Client: The target is the toxin CcdB from Stenotrophomonas: MAQYDVFKNPGRNPAIPYVVDVQSPSLDGYHRRMVVPLVLRAALQDIHHPTLNPLFVIERKQCVLHPLEMVSVPASKLGEPLHSLSAHANTLMDAIDMLISQT

The starting nanobody, numbered sequentially along its chain, is: EVQLVESGGGLVQPGGSLRLSCAASGYTFSSYANGWYRQAPGKGREFVAAILISGVTNYADSVKGRFTISRDNSKNTVYLQMNSLRAEDTAVYYCAAENALGLDDGYWGQGTQVTVSS

Modelled complex:
């Protein structure tokens, strides 16, 4: 598993079909992964912040990133990756930077 | 001990409204996402609404626009405002507390009955 890999959400909330791995490759040796939920656009009423909450299309579904819900999970709970968002790395990094690094 | 106690259920006419409450105790309330699920007789438990740790809300298609989830962290309470009720909304409604992804077994309430009937 690698940074920007998309997995099925192992949890039970159907409004959150996917998670994306945002963990730096230098930290691949750990047994936990930092993941961010991708929430179905159709399940949301509003998207309040387009830079923090960017939209992606995954398996033909519109999904919205929620970095404020970022969570550490055991790597063993994640199945096989479905897709990679590495082509959208700048958009993902802008969202994470807004949460953590922006001045 | 962890407790989730639902209240506010009852009998209501179609088109009516109810407000469900879920009082939580025995854990750090603000560290969990909260959800409402429902189960009609002879059917499986289905997702209704969730409010995530950040406050973001999400809804099943069947209730979107009619139901509103909210919470008050100072009172350790989750609410479900149900408007424009229909016969198909008849079910036992369960409050749940879970991590944002639902990876752990969370906590469930005992349920409150909502009946929509003429």
């Amino acid at each position: 598993m690698a940074q920007y890999d998309v997995f099925k959400n192992p949890g039970r909330n159907p409004a959150i079909p996917y998670v994306v791995d945002v963990q730096s490759p230098s930290l691949d040796g750990y047994h936990r992964r930092m993941v961010v939920p991708l929430v179905l656009r159709a399940a949301l009423q509003d998207i309040h912040h387009p830079t923090l909450n960017p939209l992606f299309v995954i398996e033909r579904k519109q999904c919205v990133l929620h970095p404020l819900e970022m969570v550490s999970v055991p790597a063993s709970k994640l199945g096989e990756p479905l897709h990679s968002l590495s082509a959208h790395a700048n958009t993902l990094m802008d969202a994470i930077d807004m949460l953590i690094s922006q001045t | 001990e962890v407790q989730l106690v639902e209240s506010g259920g009852g009998l209501v006419q179609p088109g009516g409204s109810l407000r469900l409450s879920c009082a939580a105790s025995g854990y750090t309330f603000s560290s969990y996402a909260n959800g409402w699920y429902r189960q009609a007789p002879g059917k499986g438990r289905e997702f209704v609404a969730a409010i995530l740790i950040s406050g973001v809300t999400n809804y099943a298609d069947s209730v979107k626009g009619r139901f509103t989830i909210s919470r008050d962290n100072s009172k350790n309470t989750v609410y479900l405002q149900m408007n424009s009720l229909r016969a198909e909304d008849t079910a036992v409604y369960y409050c749940a507390a879970e991590n944002a992804l639902g990876l752990d077994d969370g906590y469930w309430g005992q349920g409150t009955q909502v009946t929509v009937s003429s």

Consultant: All structures and binding effects here are computed predictions, not laboratory measurements.

Client: The binder's L52, in CDR2, rests on the target's I16 and E69, while A100, in CDR3, has no steady contact. Is L52F with A100R better, worse or equivalent?

Consultant: A much worse binder, as predicted. No reliable pose emerges, so neither change can be singled out.

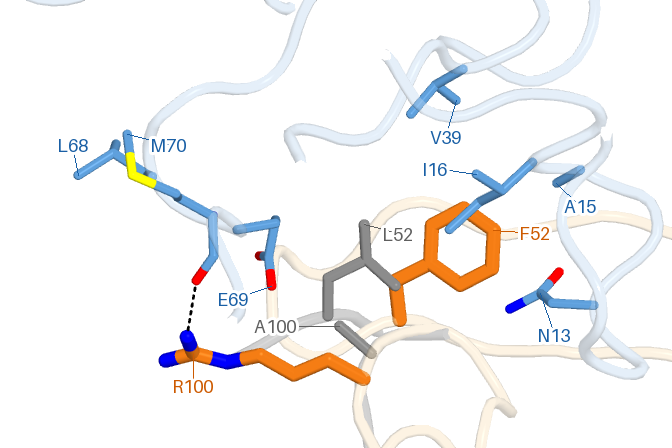
L52F and A100R near the target's I16 and E69, with old side chains gray, new ones orange and target residues blue. These views use one predicted model apiece and draw its polar contacts as dashes; the text counts only contacts that most of the models share.

Client: In CDR3, L101 touches the target's P37 and V71 and shares a backbone hydrogen bond with G11. With A100S and L101N, does binding drop?

Consultant: No, predicted binding climbs, and this becomes the template. S100 meets the target's V71, and N101 hydrogen-bonds to E69's side chain and backbone. The binder's L103 takes over the G11 bond and settles against V19 and V71. The loop seems to find a better arrangement, though the changes share the credit.

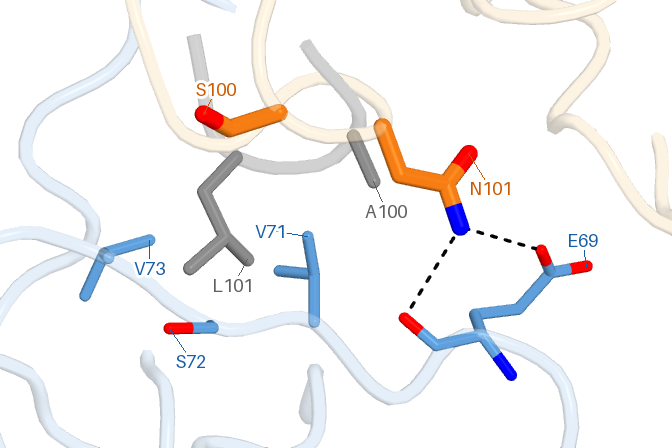
A100S and L101N, overlaid with the earlier binder, beside the target's E69 and V71.

Client: T57, in CDR2, grazes the target's A43 and L44. Characterise the effect of T57Y.

Consultant: Unfavourable: predicted binding suffers. Tyrosine only brushes those residues, Q45 and D46, while the binder loses K64's contact with Q45 and Y107's bond to R12. The ring apparently adds bulk without useful packing.

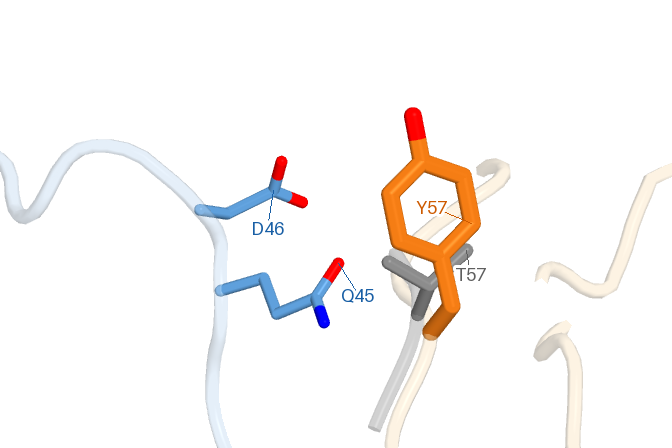
T57Y beside the target's Q45 and D46.

Client: L103 holds the target's G11, V19 and V71. Should I expect L103H to leave binding intact?

Consultant: Expect a large change for the worse. Histidine keeps none of those contacts and lies against the target's P10 instead. A polar ring probably suits the two valines poorly.

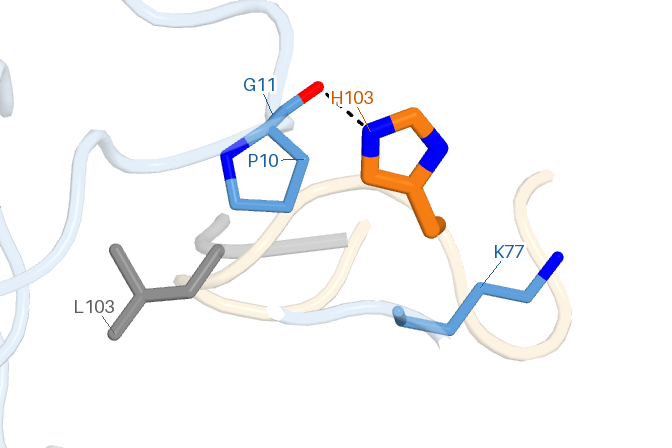
L103H, overlaid with the earlier binder, near the target's P10, G11 and K77.

Client: V56, in CDR2, leans on the target's H66. Evaluate V56M with L52Y, at the I16 and E69 contact.

Consultant: A far worse predicted binder, with no trustworthy pose. Enlarging two nearby side chains may crowd the loop.

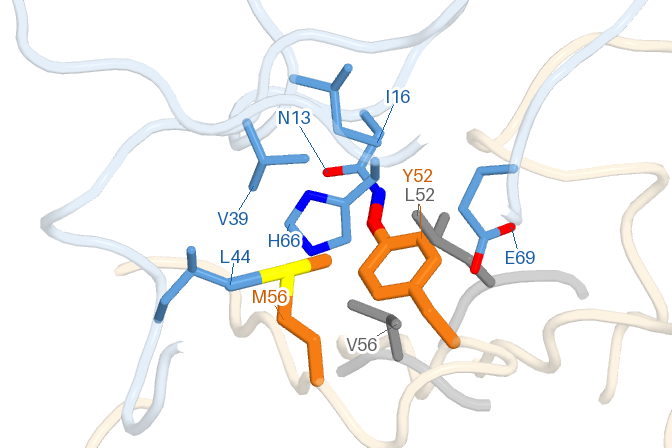
L52Y and V56M near the target's I16, H66 and E69.

Client: G106, in CDR3, skims the target's R12. Does binding drop with G106Y and L52R?

Consultant: Yes, it is predicted to drop sharply, and the pose is uncertain. A charge beside the target's I16 could be costly, as could losing glycine's flexibility.

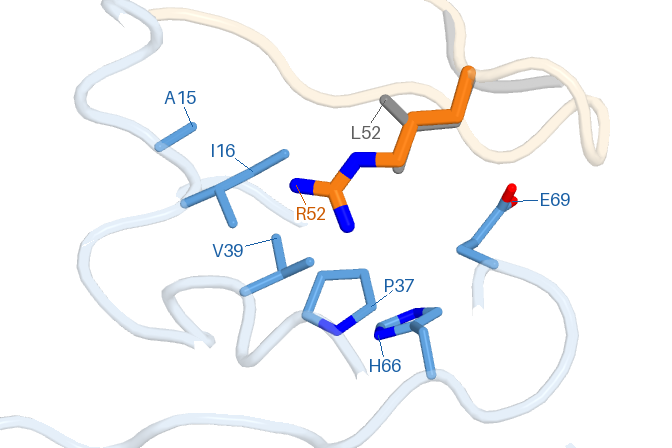
L52R, placed on the earlier pose, among the target's I16, V39 and E69.

Client: N58, in CDR2, hydrogen-bonds to the target's N13 and touches A15 and A43. What does N58L do?

Consultant: It is favourable: predicted binding improves, and the template now carries it. Leucine nestles among the target's A15, I16, V39, A43 and L44. Covering this hydrophobic patch seems worth more than the lost hydrogen bond.

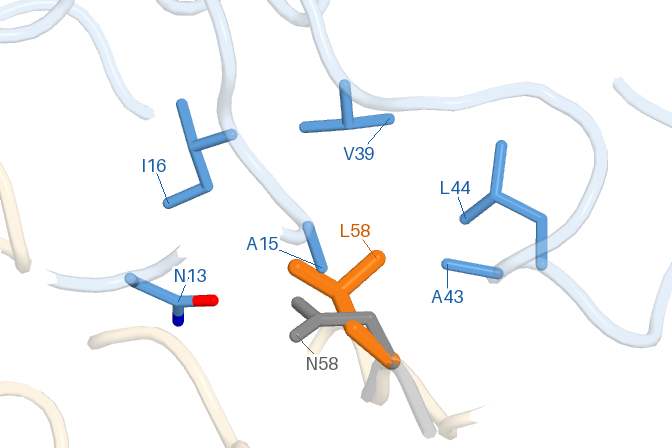
N58L among the target's N13, A15, I16, V39, A43 and L44.

Client: L52 still touches the target's I16 and E69. Would L52A leave binding intact?

Consultant: No, the prediction changes for the worse. Alanine keeps E69 but is apparently too short to reach I16.

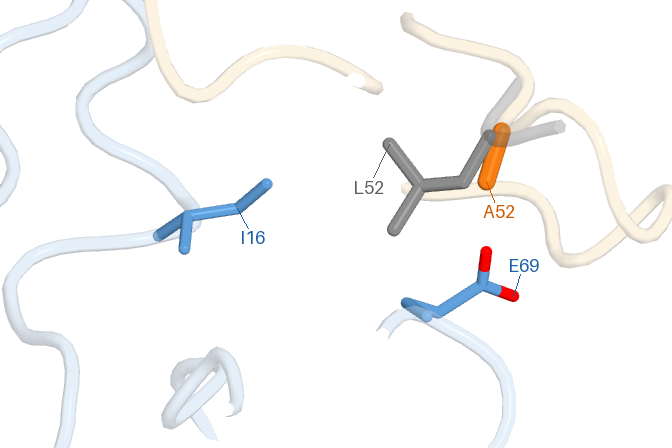
L52A beside the target's I16 and E69.

Client: In this template's CDR3, A96 lightly touches the target's R12, and S100 only grazes V71 and V73. Evaluate A96W with S100V.

Consultant: A much worse binder in the prediction. W96 meets the target's N13, but the binder's F47 loses that contact and N101 loses its hydrogen bonds to E69. Either change could be displacing the loop.

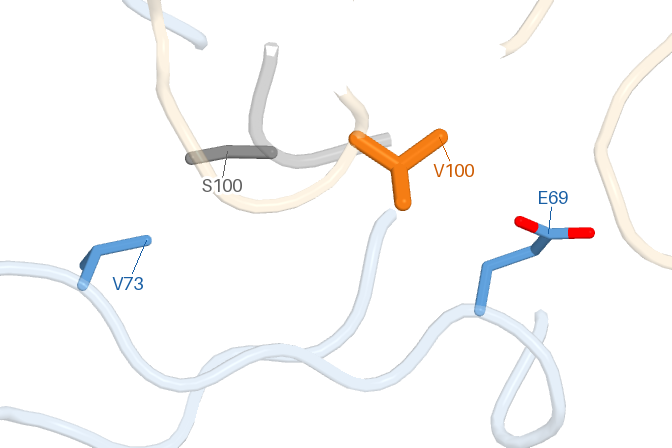
S100V near the target's E69 and V73.

Client: Judge L103I, where leucine holds the target's G11, V19 and V71. Does binding drop?

Consultant: No, predicted binding holds steady, and the template stays. Isoleucine keeps those contacts and adds the target's P10 and V73. Either aliphatic side chain seems to serve.

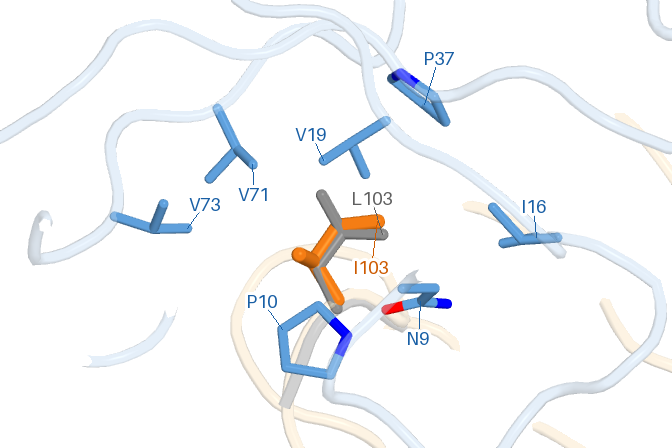
L103I among the target's P10, V19, V71 and V73.

Client: Y59, in CDR2, bonds to the target's A43 backbone and touches Q45. E98, in CDR3, forms a salt bridge with R12. Characterise Y59V with E98K.

Consultant: Strongly unfavourable: predicted binding suffers. V59 keeps tyrosine's contacts, but K98 has no steady partner, and the binder's D104 loses its salt bridge to the target's K77. I suspect the positive charge facing R12, though it isn't tested alone.

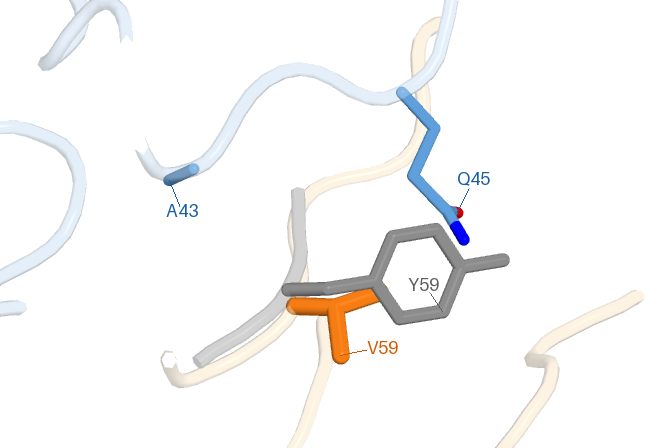
Y59V beside the target's A43 and Q45.

Client: Should I expect L52D with G106H to alter binding, given their positions by the target's I16, E69 and R12?

Consultant: Yes, greatly for the worse, with no dependable predicted pose. Aspartate would put a negative charge near the target's E69 and hydrophobic I16, but histidine may contribute too.

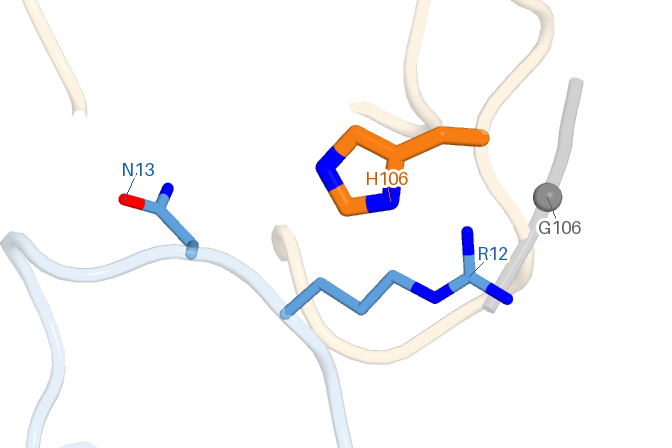
G106H near the target's R12 and N13.

Client: L58 covers the hydrophobic patch, and E98 pairs with the target's R12. Evaluate L58F with E98A.

Consultant: A far worse predicted binder. F58 touches the same residues as leucine, while A98 loses the target's R12, as does the binder's Y107. The missing salt bridge is a plausible cause, but the ring isn't cleared.

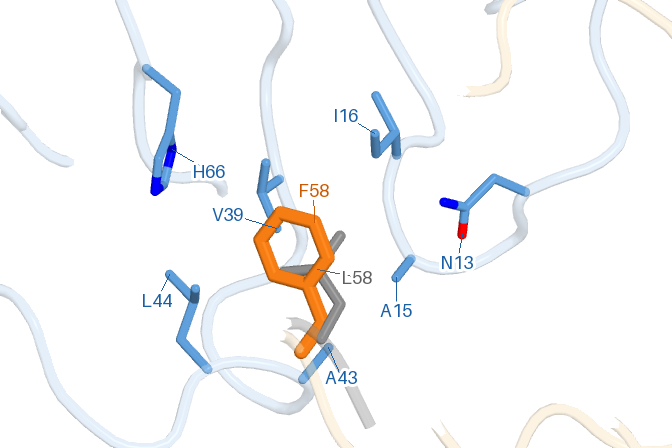
L58F among the target's A15, I16, V39, A43 and L44.

Client: A97, in CDR3, bonds through its backbone to the target's R12, and L52 touches I16 and E69. Does binding drop with L52I and A97S?

Consultant: Yes, predicted binding drops. S97 keeps its bond, but I52 misses the target's I16, and the binder's S54 and N101 each lose a hydrogen bond to E69. Isoleucine's early branching may fit poorly here.

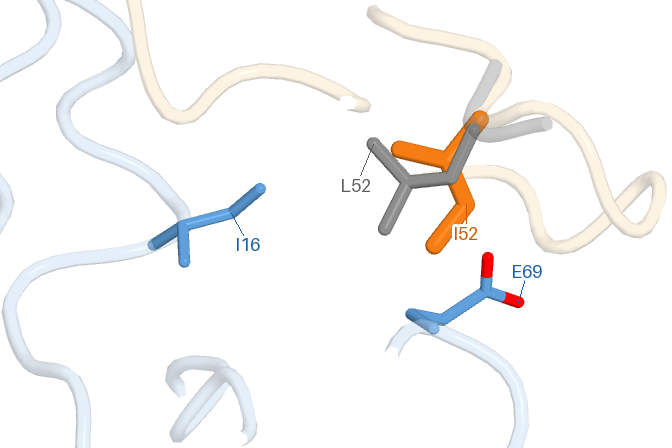
L52I beside the target's I16 and E69.

Client: D105, in CDR3, just brushes the target's R12. Characterise D105S with L103I, at the valine contact.

Consultant: Neutral: predicted binding is essentially unaltered, so the template stays. I103 again covers the target's valines and P10, now without the G11 bond, and S105 grazes K77. The charge at 105 seems dispensable.

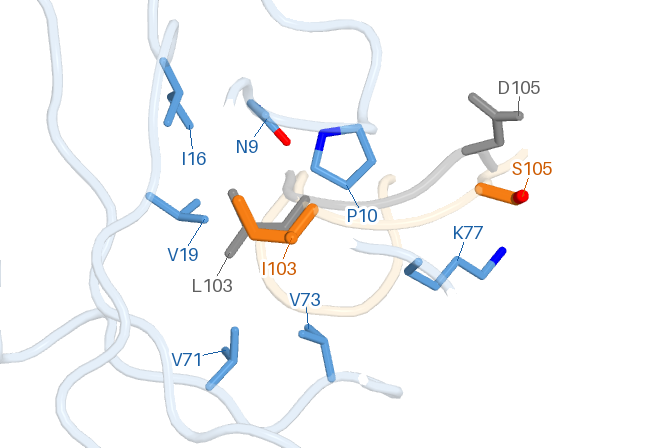
L103I and D105S near the target's P10, V19, V71 and K77.

Client: L52 touches the target's I16 and E69, and V56 touches H66. Would L52F with V56N leave binding intact?

Consultant: It changes for the better in the prediction, giving a new template. F52 keeps leucine's contacts and reaches the target's P37 and V39, while N56 hydrogen-bonds to E69. These gains seem to outweigh the backbone bonds lost by the binder's S54 and L103. L52F fared badly alongside A100R in the starting design, so its company evidently matters.

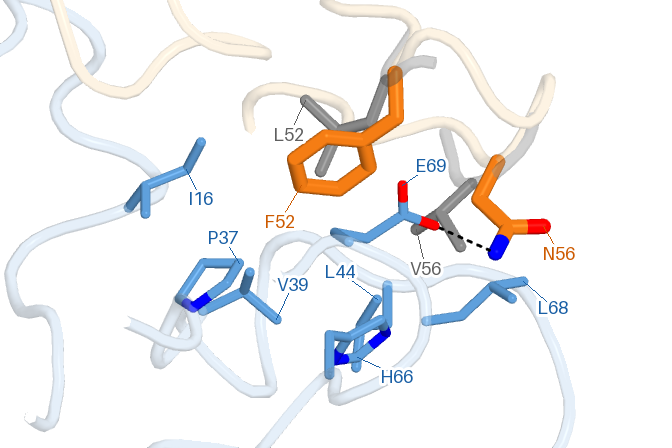
L52F and V56N among the target's I16, P37, V39, H66 and E69.

Client: S54, in CDR2, touches the target's L68 and hydrogen-bonds to E69, while E98 pairs with R12. Evaluate S54N with E98Q.

Consultant: A much worse predicted binder, in a different pose. N54 bonds to the target's L44 backbone, and Q98 moves to N13 and P14. Giving up two polar anchors probably lets the binder shift.

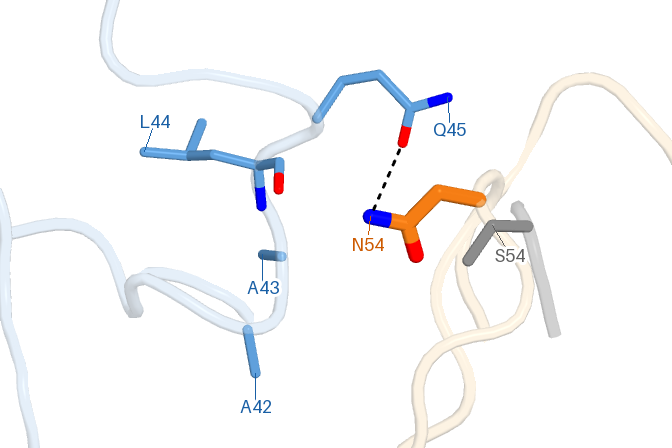
S54N, overlaid with the earlier binder, near the target's L44 and Q45.

Client: L58 sits on the hydrophobic patch, and D105 skims the target's G11 and R12. Does binding drop with L58F and D105T?

Consultant: Yes, steeply, and no convincing pose is predicted. Since serine was tolerated at 105, I suspect the ring is too large, although threonine could also matter.

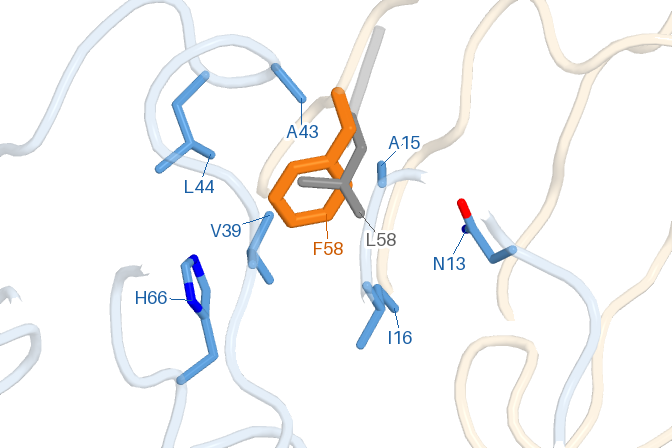
L58F near the target's A15, I16, V39 and L44.

Client: S100 makes only light contact with the target's V71 and V73. Characterise S100P.

Consultant: Very unfavourable: predicted binding suffers. Proline grazes the target's A15 and V39 instead. The binder's N101 loses its bond to E69's backbone, F52 loses P37 and S54 loses L68. Proline's rigid backbone likely reshapes CDR3.

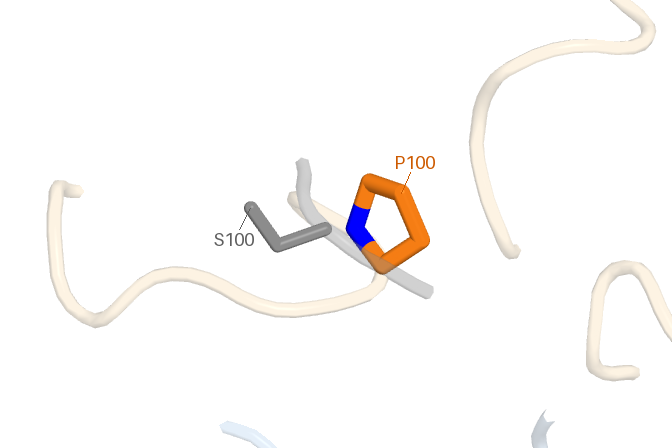
S100P, with the earlier binder laid onto the new pose.

Client: Which design is best overall?

Consultant: The one carrying L52F, V56N, N58L, A100S and L101N, predicted to bind far better than the start: EVQLVESGGGLVQPGGSLRLSCAASGYTFSSYANGWYRQAPGKGREFVAAIFISGNTLYADSVKGRFTISRDNSKNTVYLQMNSLRAEDTAVYYCAAENSNGLDDGYWGQGTQVTVSS

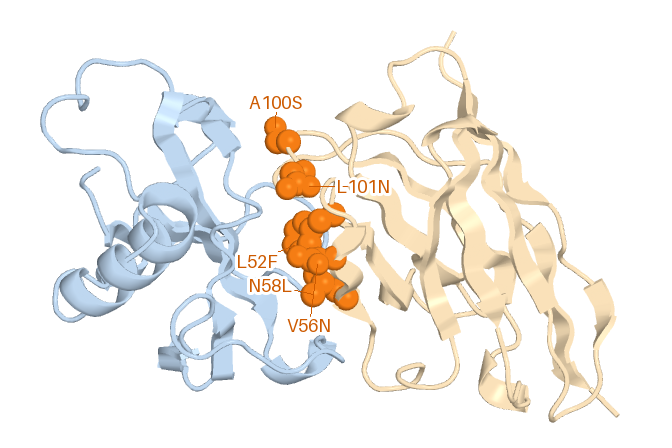
The final complex, with the target pale blue, the binder pale orange and changed side chains as orange spheres.

Client: What does this target want from a binder?

Consultant: The predictions favour hydrophobic packing flanked by polar anchors. The binder's F52 and L58 cover the target's patch around I16 and V39, and leucine or isoleucine at 103 covers V19 and V71. Small polar side chains, S54, N56 and N101, hydrogen-bond to the target's E69. Acidic E98 and D104 pair with its R12 and K77. The binder's F47, Y59, K64 and W108 add supporting contacts.

The predictions argue against alanine at 52, tyrosine at 57, proline at 100 and histidine at 103. They also discourage a charge at 52, phenylalanine at 58 and any replacement of E98, though those appear only in paired changes.